# Designing a minibinder for zebrafish gamma-glutamylaminecyclotransferase C

A tryptophan sits on a helix of gamma-glutamylaminecyclotransferase C from Danio rerio, its broad ring set among phenylalanines and charged side chains. That helix and the nearby loops form the site for a 71-residue minibinder. All structures and binding outcomes here come from computation, and none has been measured.

Target sequence: MSTHHVFVYGSLKKGQPNHHELLNSNNGQAEFITCAQTKEPYPLVIATKHNIPFLLNVPGSGKQVSGEIYSVDQKMLEFLDWFEKCPDWYQRTSIQLEILKGNGESGRIEEASVYSKINFEPDWLNKPTHESYDTNGDHGLKFVCREDRKDD

Starting binder: QSERERAEAELRRAYEELLALDPGVARMRLFEVYRRLADQLDPADRAKLYALFQELAHAHNQRFPDVEPDN

In silico complex, binder last:
Amino acid sequence: MSTHHVFVYGSLKKGQPNHHELLNSNNGQAEFITCAQTKEPYPLVIATKHNIPFLLNVPGSGKQVSGEIYSVDQKMLEFLDWFEKCPDWYQRTSIQLEILKGNGESGRIEEASVYSKINFEPDWLNKPTHESYDTNGDHGLKFVCREDRKDD
Amino acid sequence: QSERERAEAELRRAYEELLALDPGVARMRLFEVYRRLADQLDPADRAKLYALFQELAHAHNQRFPDVEPDN
């Protein structure tokens, strides 16, 4: 069975609003591997009226971004591509990660796929950048789930 | 008509019906149809059905570009 490593930094992380999508076997299979951070800094911003976290594919700017690496099967990868509206909204790109101490070999570099935003409004580069996403973080920009958007 | 050809025809028909009903959710519901149809196919035929799904999804996103994903 072919597997893929995917780095998640936003709403799919453990404890975040969409994590359940990784746990849903109807979507495919996903297994947590380790915590990691981006080797290069990236701008992680919260944008749009739904407060969506975006990793902007501008390496060298922003901060090193923390997240989680999952091993996923082909079904889950297809689901995530659909879920992220890839390639039209997010692009699935390759990213270098540093494994975080206490969950594996500290300092080791791994590659994984990540859903990043290559095309975005230029003024997004003026938004605050984050090291770690939390929907309930001090930024006050709580993520608006799809079901809540329908009610809006 | 092969099993794959039937699945492809059903996927196209489902998309047309979903567009007529509600374009705003058509892409999401089309993925659900794809998954049900794909489960009935061998790996090679599944790959071809997935390519068709991606084509329809891409065309849909171009027609309705303002729908935000959940990420």

The binder meets the tryptophan, target W82, and its surroundings with helix 2, helix 3 and a tail loop. Each round edits the running best, initially the starting binder. Target residues are always labelled as such, and all others belong to the binder.

## The tail and the contact helices

Q: In the tail, V67 makes a backbone hydrogen bond to target K85, and N71 rests against target E84 and Y90. What do V67I and N71Q do together?

A: Predicted affinity stays about level, and neither edit is kept. Both side chains grow by a carbon while keeping their character, but the modelled placement is too uncertain to reveal their contacts.

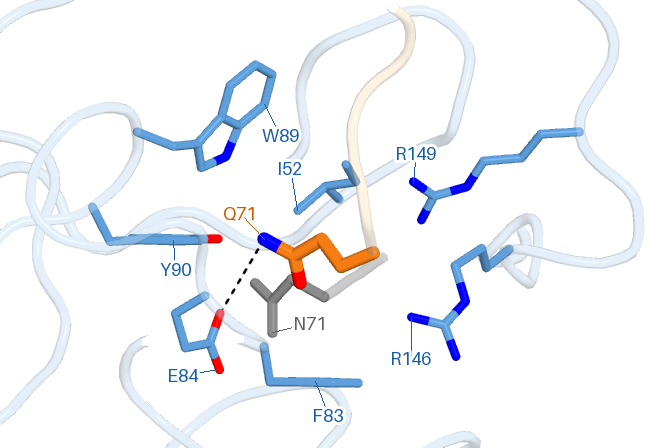
N71Q, with the old binder laid onto the new pose, shows the old side chain in gray, the new in orange, and target residues including E84 and Y90 in blue. Each close-up shows one of several predicted models, with close polar atoms joined by dashes; the text counts only contacts that most of the models share.

Q: On helix 2, R35 hydrogen-bonds to the backbone of target N26 and N27 and lies against the like-charged target K75, with which D39 forms a salt bridge. How do R35N and D39E fare?

A: They probably diminish predicted binding and are dropped. No reliable pose emerges. One side chain shortens and the other lengthens, which may misalign their polar groups, but neither edit can be singled out.

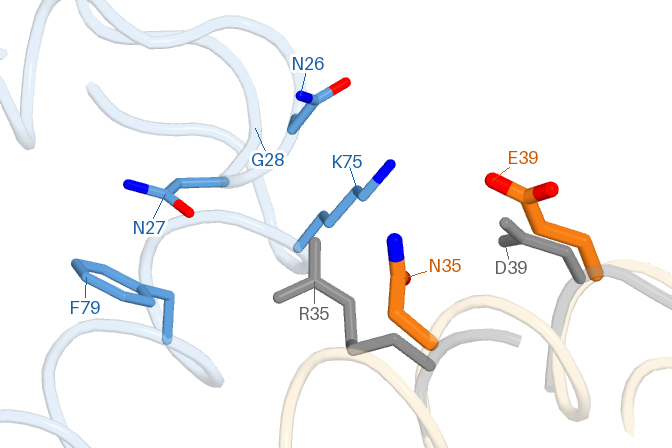
R35N and D39E beside target N26, N27 and K75.

Q: H58, on helix 3, hydrogen-bonds to target D88. What follows from H58N?

A: Predicted affinity decreases, so histidine stays. The new contacts are uncertain. Asparagine can also donate a hydrogen bond, but it may be too short to reach the carboxylate.

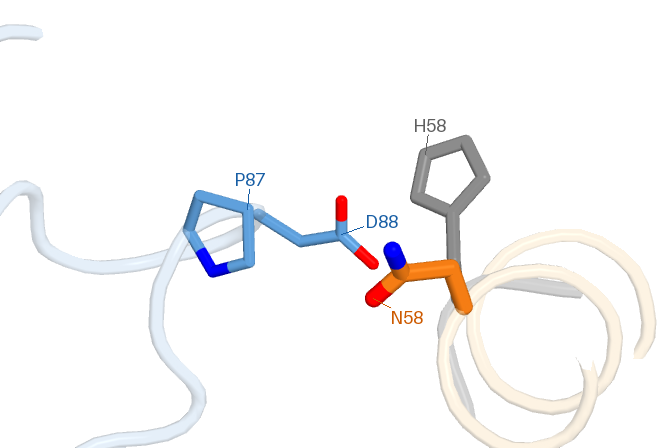
H58N with target P87 and D88.

Q: N71 ends the tail, against target E84 and Y90. What happens when N71V makes it hydrophobic?

A: Predicted binding hardly changes, and the edit is set aside. Valine keeps both neighbours, adds target I52, and hydrogen-bonds through its backbone to target S11. A polar side chain seems optional here.

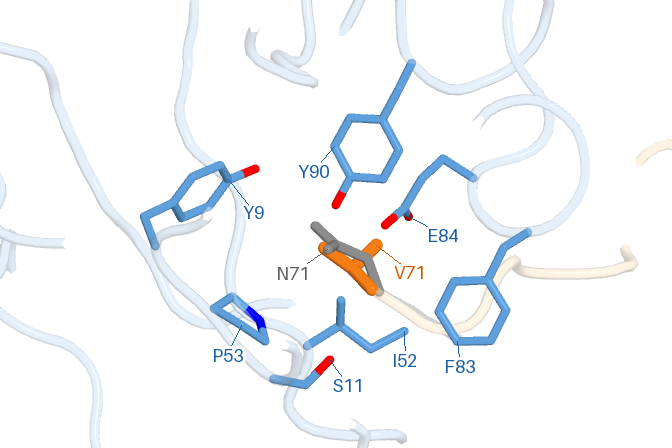
N71V among target S11, I52, E84 and Y90.

Q: R27, on helix 2, hydrogen-bonds to the backbone of target W82 and leans on target K85. What does R27L do?

A: It leaves predicted affinity about the same and is not adopted. Leucine only grazes target W82, while elsewhere R46 gains a salt bridge to target E78. Either arginine contributes little overall, or other contacts offset its loss.

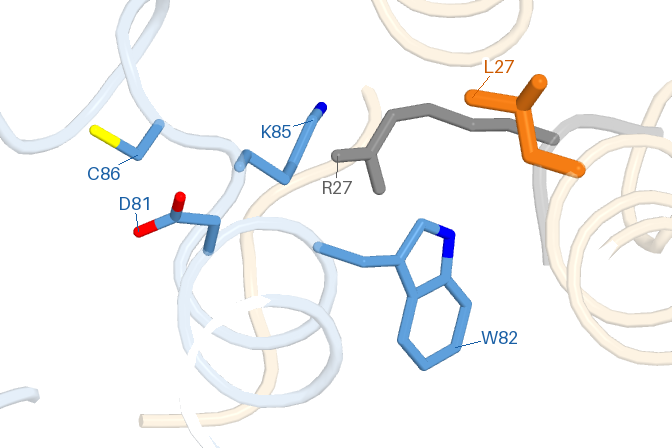
R27L near target W82 and K85.

Q: Y34, further along helix 2, hydrogen-bonds to target E78. How does Y34R fare opposite that acid?

A: The edit is predicted to diminish binding, and tyrosine remains. Without a dependable pose the reason is a guess, but a rigid ring carrying a hydroxyl may fit here better than a flexible, positive chain.

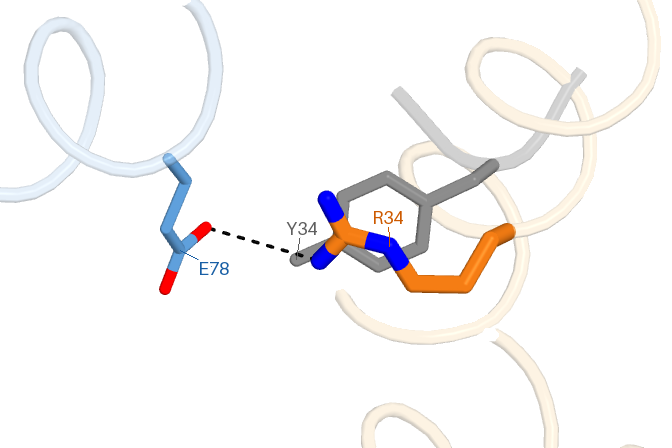
Y34R opposite target E78.

Q: R12 on helix 1 and Q40 on helix 2 have no lasting contact with the target. What comes of R12E with Q40G?

A: There is little change in predicted affinity, and the running best stands. The pose shifts and some contacts rearrange, but both positions remain off the interface, which may explain their tolerance.

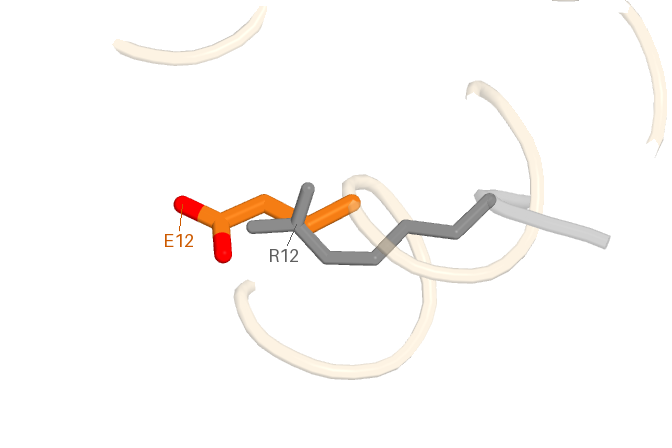
R12E, with no target residue near enough to draw.

Q: N71 still lies against target E84 and Y90. What does N71Q do alone?

A: Predicted binding is essentially unchanged, so asparagine stays. Glutamine touches target Y9, Y90 and Y115, and its backbone hydrogen-bonds to target E84. The tail's tip appears to have several comparable ways to settle.

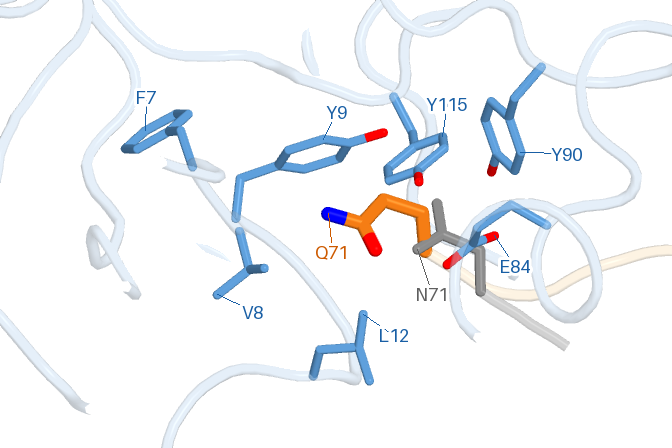
N71Q among target Y9, E84, Y90 and Y115.

## The middle of the tail and the helix faces

Q: M28 touches target W82, Y34 bonds to target E78, and P69 nestles among target E84, K85, W89 and Y90. What is the effect of M28E, Y34K and P69F?

A: Together they are predicted to diminish binding, and all are discarded. The pose is unresolved. Replacing Y34 with a positive residue echoes Y34R, although a charge beside the tryptophan or a bulkier tail could also contribute.

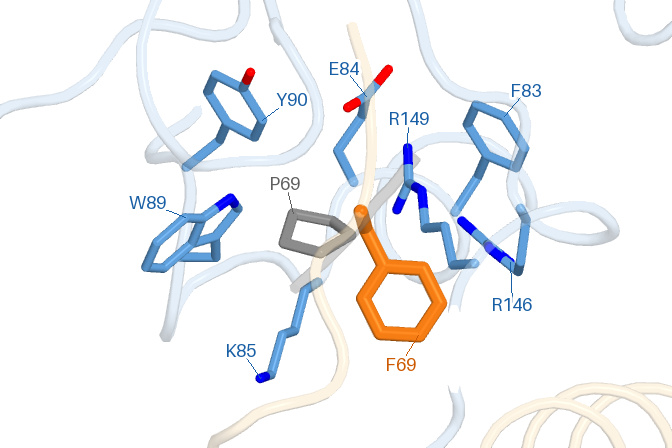
P69F with target E84, K85, W89 and Y90.

Q: On helix 3, Y50 contacts target E78 and N61 hydrogen-bonds to target D88. In the tail, E68 bonds to target H50 and touches target T48, I52 and W89. What about Y50S, N61K and E68H?

A: Predicted affinity decreases, and the set is rejected. No trustworthy structure shows why. Plausible causes include losing the tyrosine ring or the asparagine's hydrogen bond.

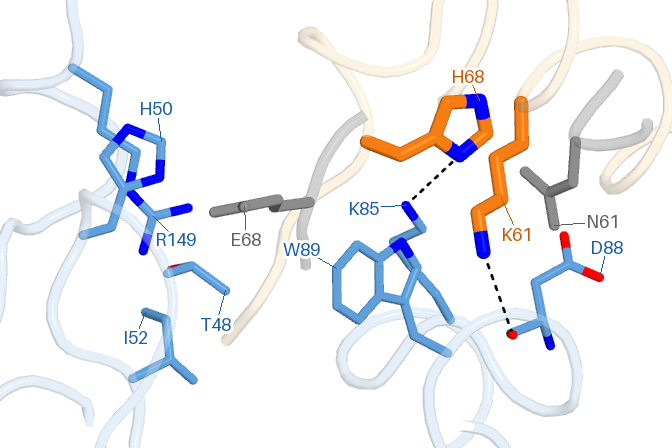
E68H and N61K near target H50, D88 and W89.

Q: E68 lies against target T48, H50, I52 and W89. What happens with E68H by itself?

A: Predicted affinity holds roughly steady, and the edit is not kept. Histidine contacts target H50, R149 and D151, with a backbone hydrogen bond to that arginine. The previous loss therefore probably involves Y50S, N61K or the combination.

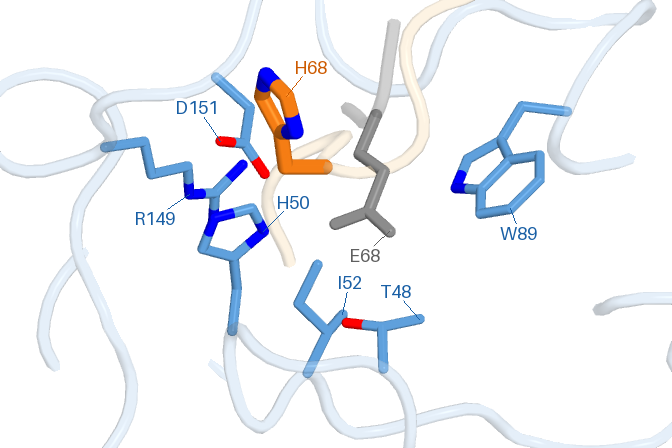
E68H beside target H50, R149 and D151.

Q: R35 reaches target N26, N27 and K75, N61 bonds to target D88, and P69 sits among target E84, K85, W89 and Y90. Where do R35A, N61D and P69F lead?

A: To about the same predicted affinity, leaving the running best in place. The binder cannot be placed with confidence, so contacts offer no explanation. The result does caution against calling any of these three original side chains indispensable.

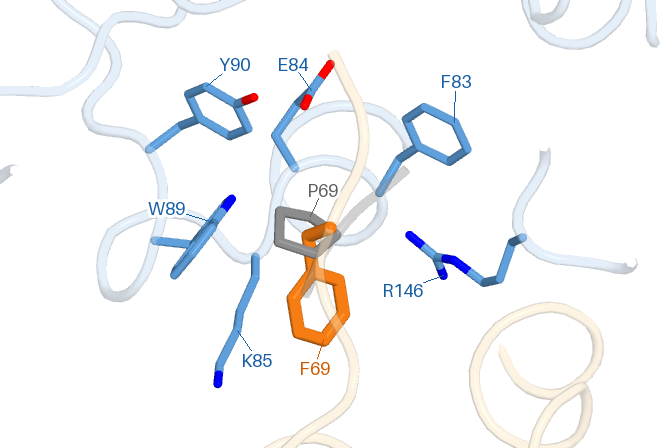
P69F near target F83, E84, K85 and W89.

Q: D22, in the loop before helix 2, has no steady partner, while E68 bonds to target H50 and touches target T48, I52 and W89. What do D22E and E68L bring?

A: Predicted affinity increases greatly, and both edits enter the running best. Yet E22 only brushes target D152, and L68 only brushes target H50. These faint contacts do not explain the gain, and neither edit can take the credit alone.

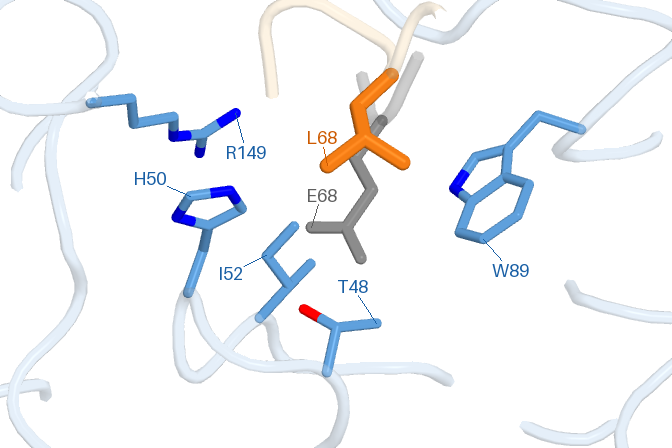
E68L with target T48, H50, I52 and W89.

Q: Q40 and the helix 3 residue R46 lack stable contacts in this design, and L68 skims target H50. How do Q40E, R46Y and L68E fare?

A: Predicted affinity probably decreases, and none is carried forward. E40 stays clear of the target, Y46 grazes target E78, and E68 hydrogen-bonds to target T48 and H50 and, through its backbone, target R146. The added bonds do not account for the apparent loss.

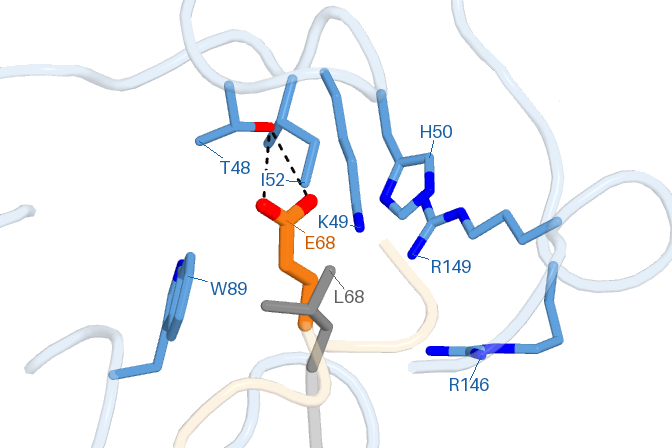
L68E among target T48, H50, W89 and R146.

## Around the target's aromatic helix

Q: D70 forms a salt bridge with target R146 and a backbone hydrogen bond with target F83. N71 now bonds to target S11, N18, E84 and Y90. What results from D70P with N71Q?

A: The pair is predicted to diminish binding and is dropped. P70 rests against target F83, E84, K85 and W89, while Q71 bonds to target S11, E84, R146 and R149. Elsewhere, N61 loses its bond to target D88. Proline lacks both the charge and the backbone NH of aspartate, making it the likelier cause, especially as N71Q was neutral in an earlier design.

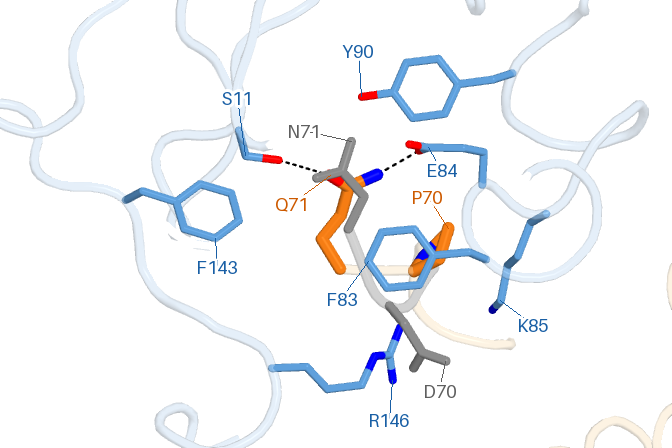
D70P and N71Q near target S11, F83, E84 and R146.

Q: R27 now lies against target W82 and hydrogen-bonds to its backbone. What does R27Y do?

A: This single edit is predicted to boost binding and joins the running best. Y27 keeps a bond to the backbone of target W82, adds one from its own backbone to that residue, and presses against target W82 and K85. Since leucine brought no gain, the benefit may come from pairing a broad ring with a polar group.

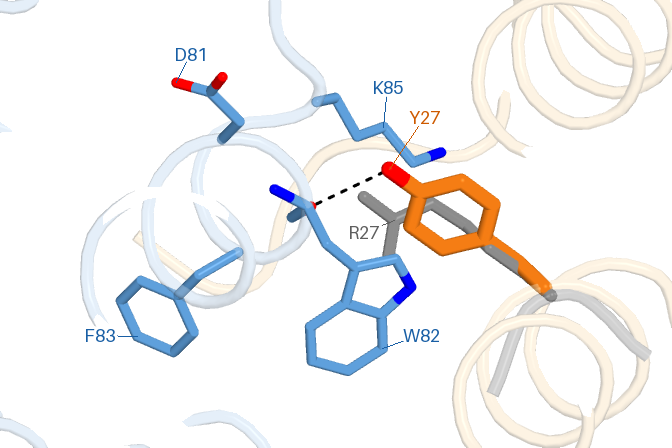
R27Y beside target W82 and K85.

Q: D42, in the loop between helices 2 and 3, has no regular target contact. D70 pairs with target R146 and bonds through its backbone to target R149. What follows from D42P and D70N?

A: Predicted binding stays much the same, and neither is retained. P42 remains off the interface. N70 hydrogen-bonds to target R146, touches target W82 and F83, and makes a backbone bond to the latter, which may make up for the lost salt bridge.

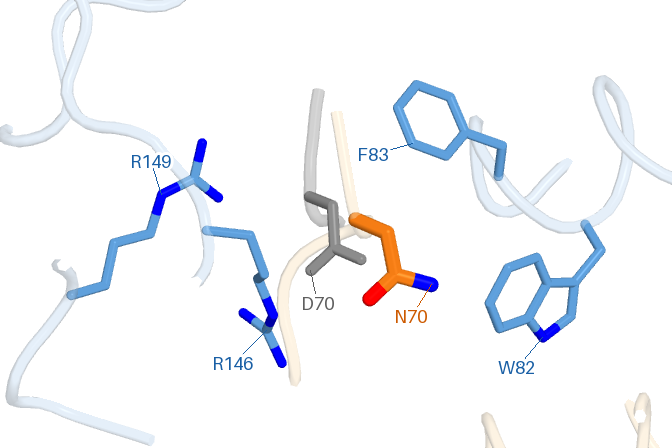
D70N with target W82, F83, R146 and R149.

Q: V33 on helix 2 has no persistent partner, R46 now forms a salt bridge with target E78, and L68 rests on target W89. What is the effect of V33T, R46S and L68E?

A: Predicted affinity increases, and all three carry forward. T33 and S46 make no steady contact, while E68 hydrogen-bonds to target T48 and H50 and lies against target I52 and W89. R35 takes over the salt bridge to target E78, and F53 meets target W82. This rearrangement may underlie the gain, but L68E also belonged to a probable loss, so its own contribution is unknown.

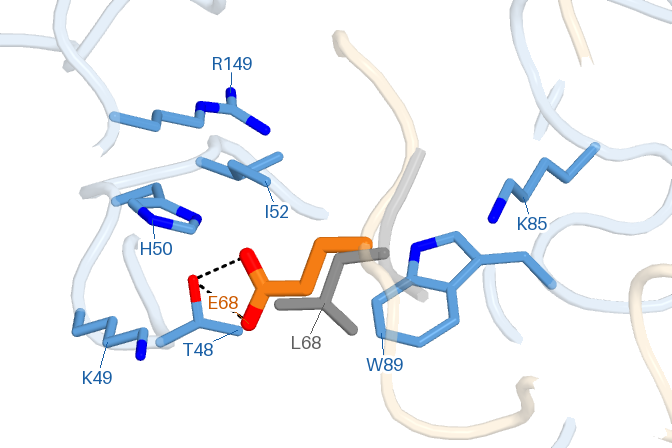
L68E among target T48, H50, I52 and W89.

Q: M28 touches target W82, Y50 touches target E78, and D70 contacts target F83 and R149 while pairing with target R146. What do M28I, Y50W and D70Q do?

A: Predicted affinity is about unchanged, and the running best stands. I28 still meets target W82, W50 covers target E78 and D81, and Q70 gives up the salt bridge while lying against target W82 and F83. Preserved nonpolar contact may be why the set is tolerated.

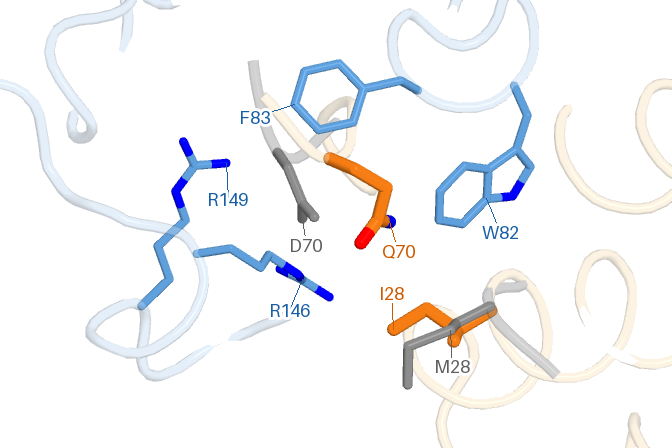
D70Q and M28I near target W82, F83 and R146.

## The whole interface

The best design overall carries D22E, R27Y, V33T and R46S, with position 68 back at glutamate. Its predicted affinity is far above that of the starting binder, and its interface is modelled with confidence.

Final binder: QSERERAEAELRRAYEELLALEPGVAYMRLFETYRRLADQLDPADSAKLYALFQELAHAHNQRFPDVEPDN

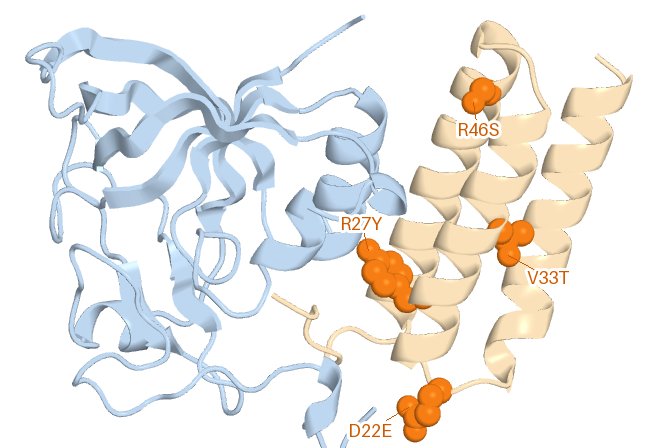
The final complex, with the target in pale blue, the binder in pale orange, and side chains that differ from the start as orange spheres.

The predictions favor a binder that surrounds target W82 with aromatic and nonpolar side chains, here Y27, M28, F31 and F53. Tyrosine at 27 is the only gain traced to a single edit. They also favor tyrosine at 34, hydrogen-bonded to target E78, and histidine at 58, hydrogen-bonded to target D88. E22, T33 and S46 are worth keeping, although each arrived with other edits.

The tail touches much of the site but is more permissive. Position 68 accepts glutamate, histidine or leucine, depending on context. Position 70 accepts aspartate or an amide side chain, and position 71 accepts asparagine, glutamine or valine.

The predictions argue against a positive side chain at 34 and asparagine at 58. With less certainty, because the edits came in groups, they also discourage proline at 70, an acid at 28, serine at 50 and lysine at 61.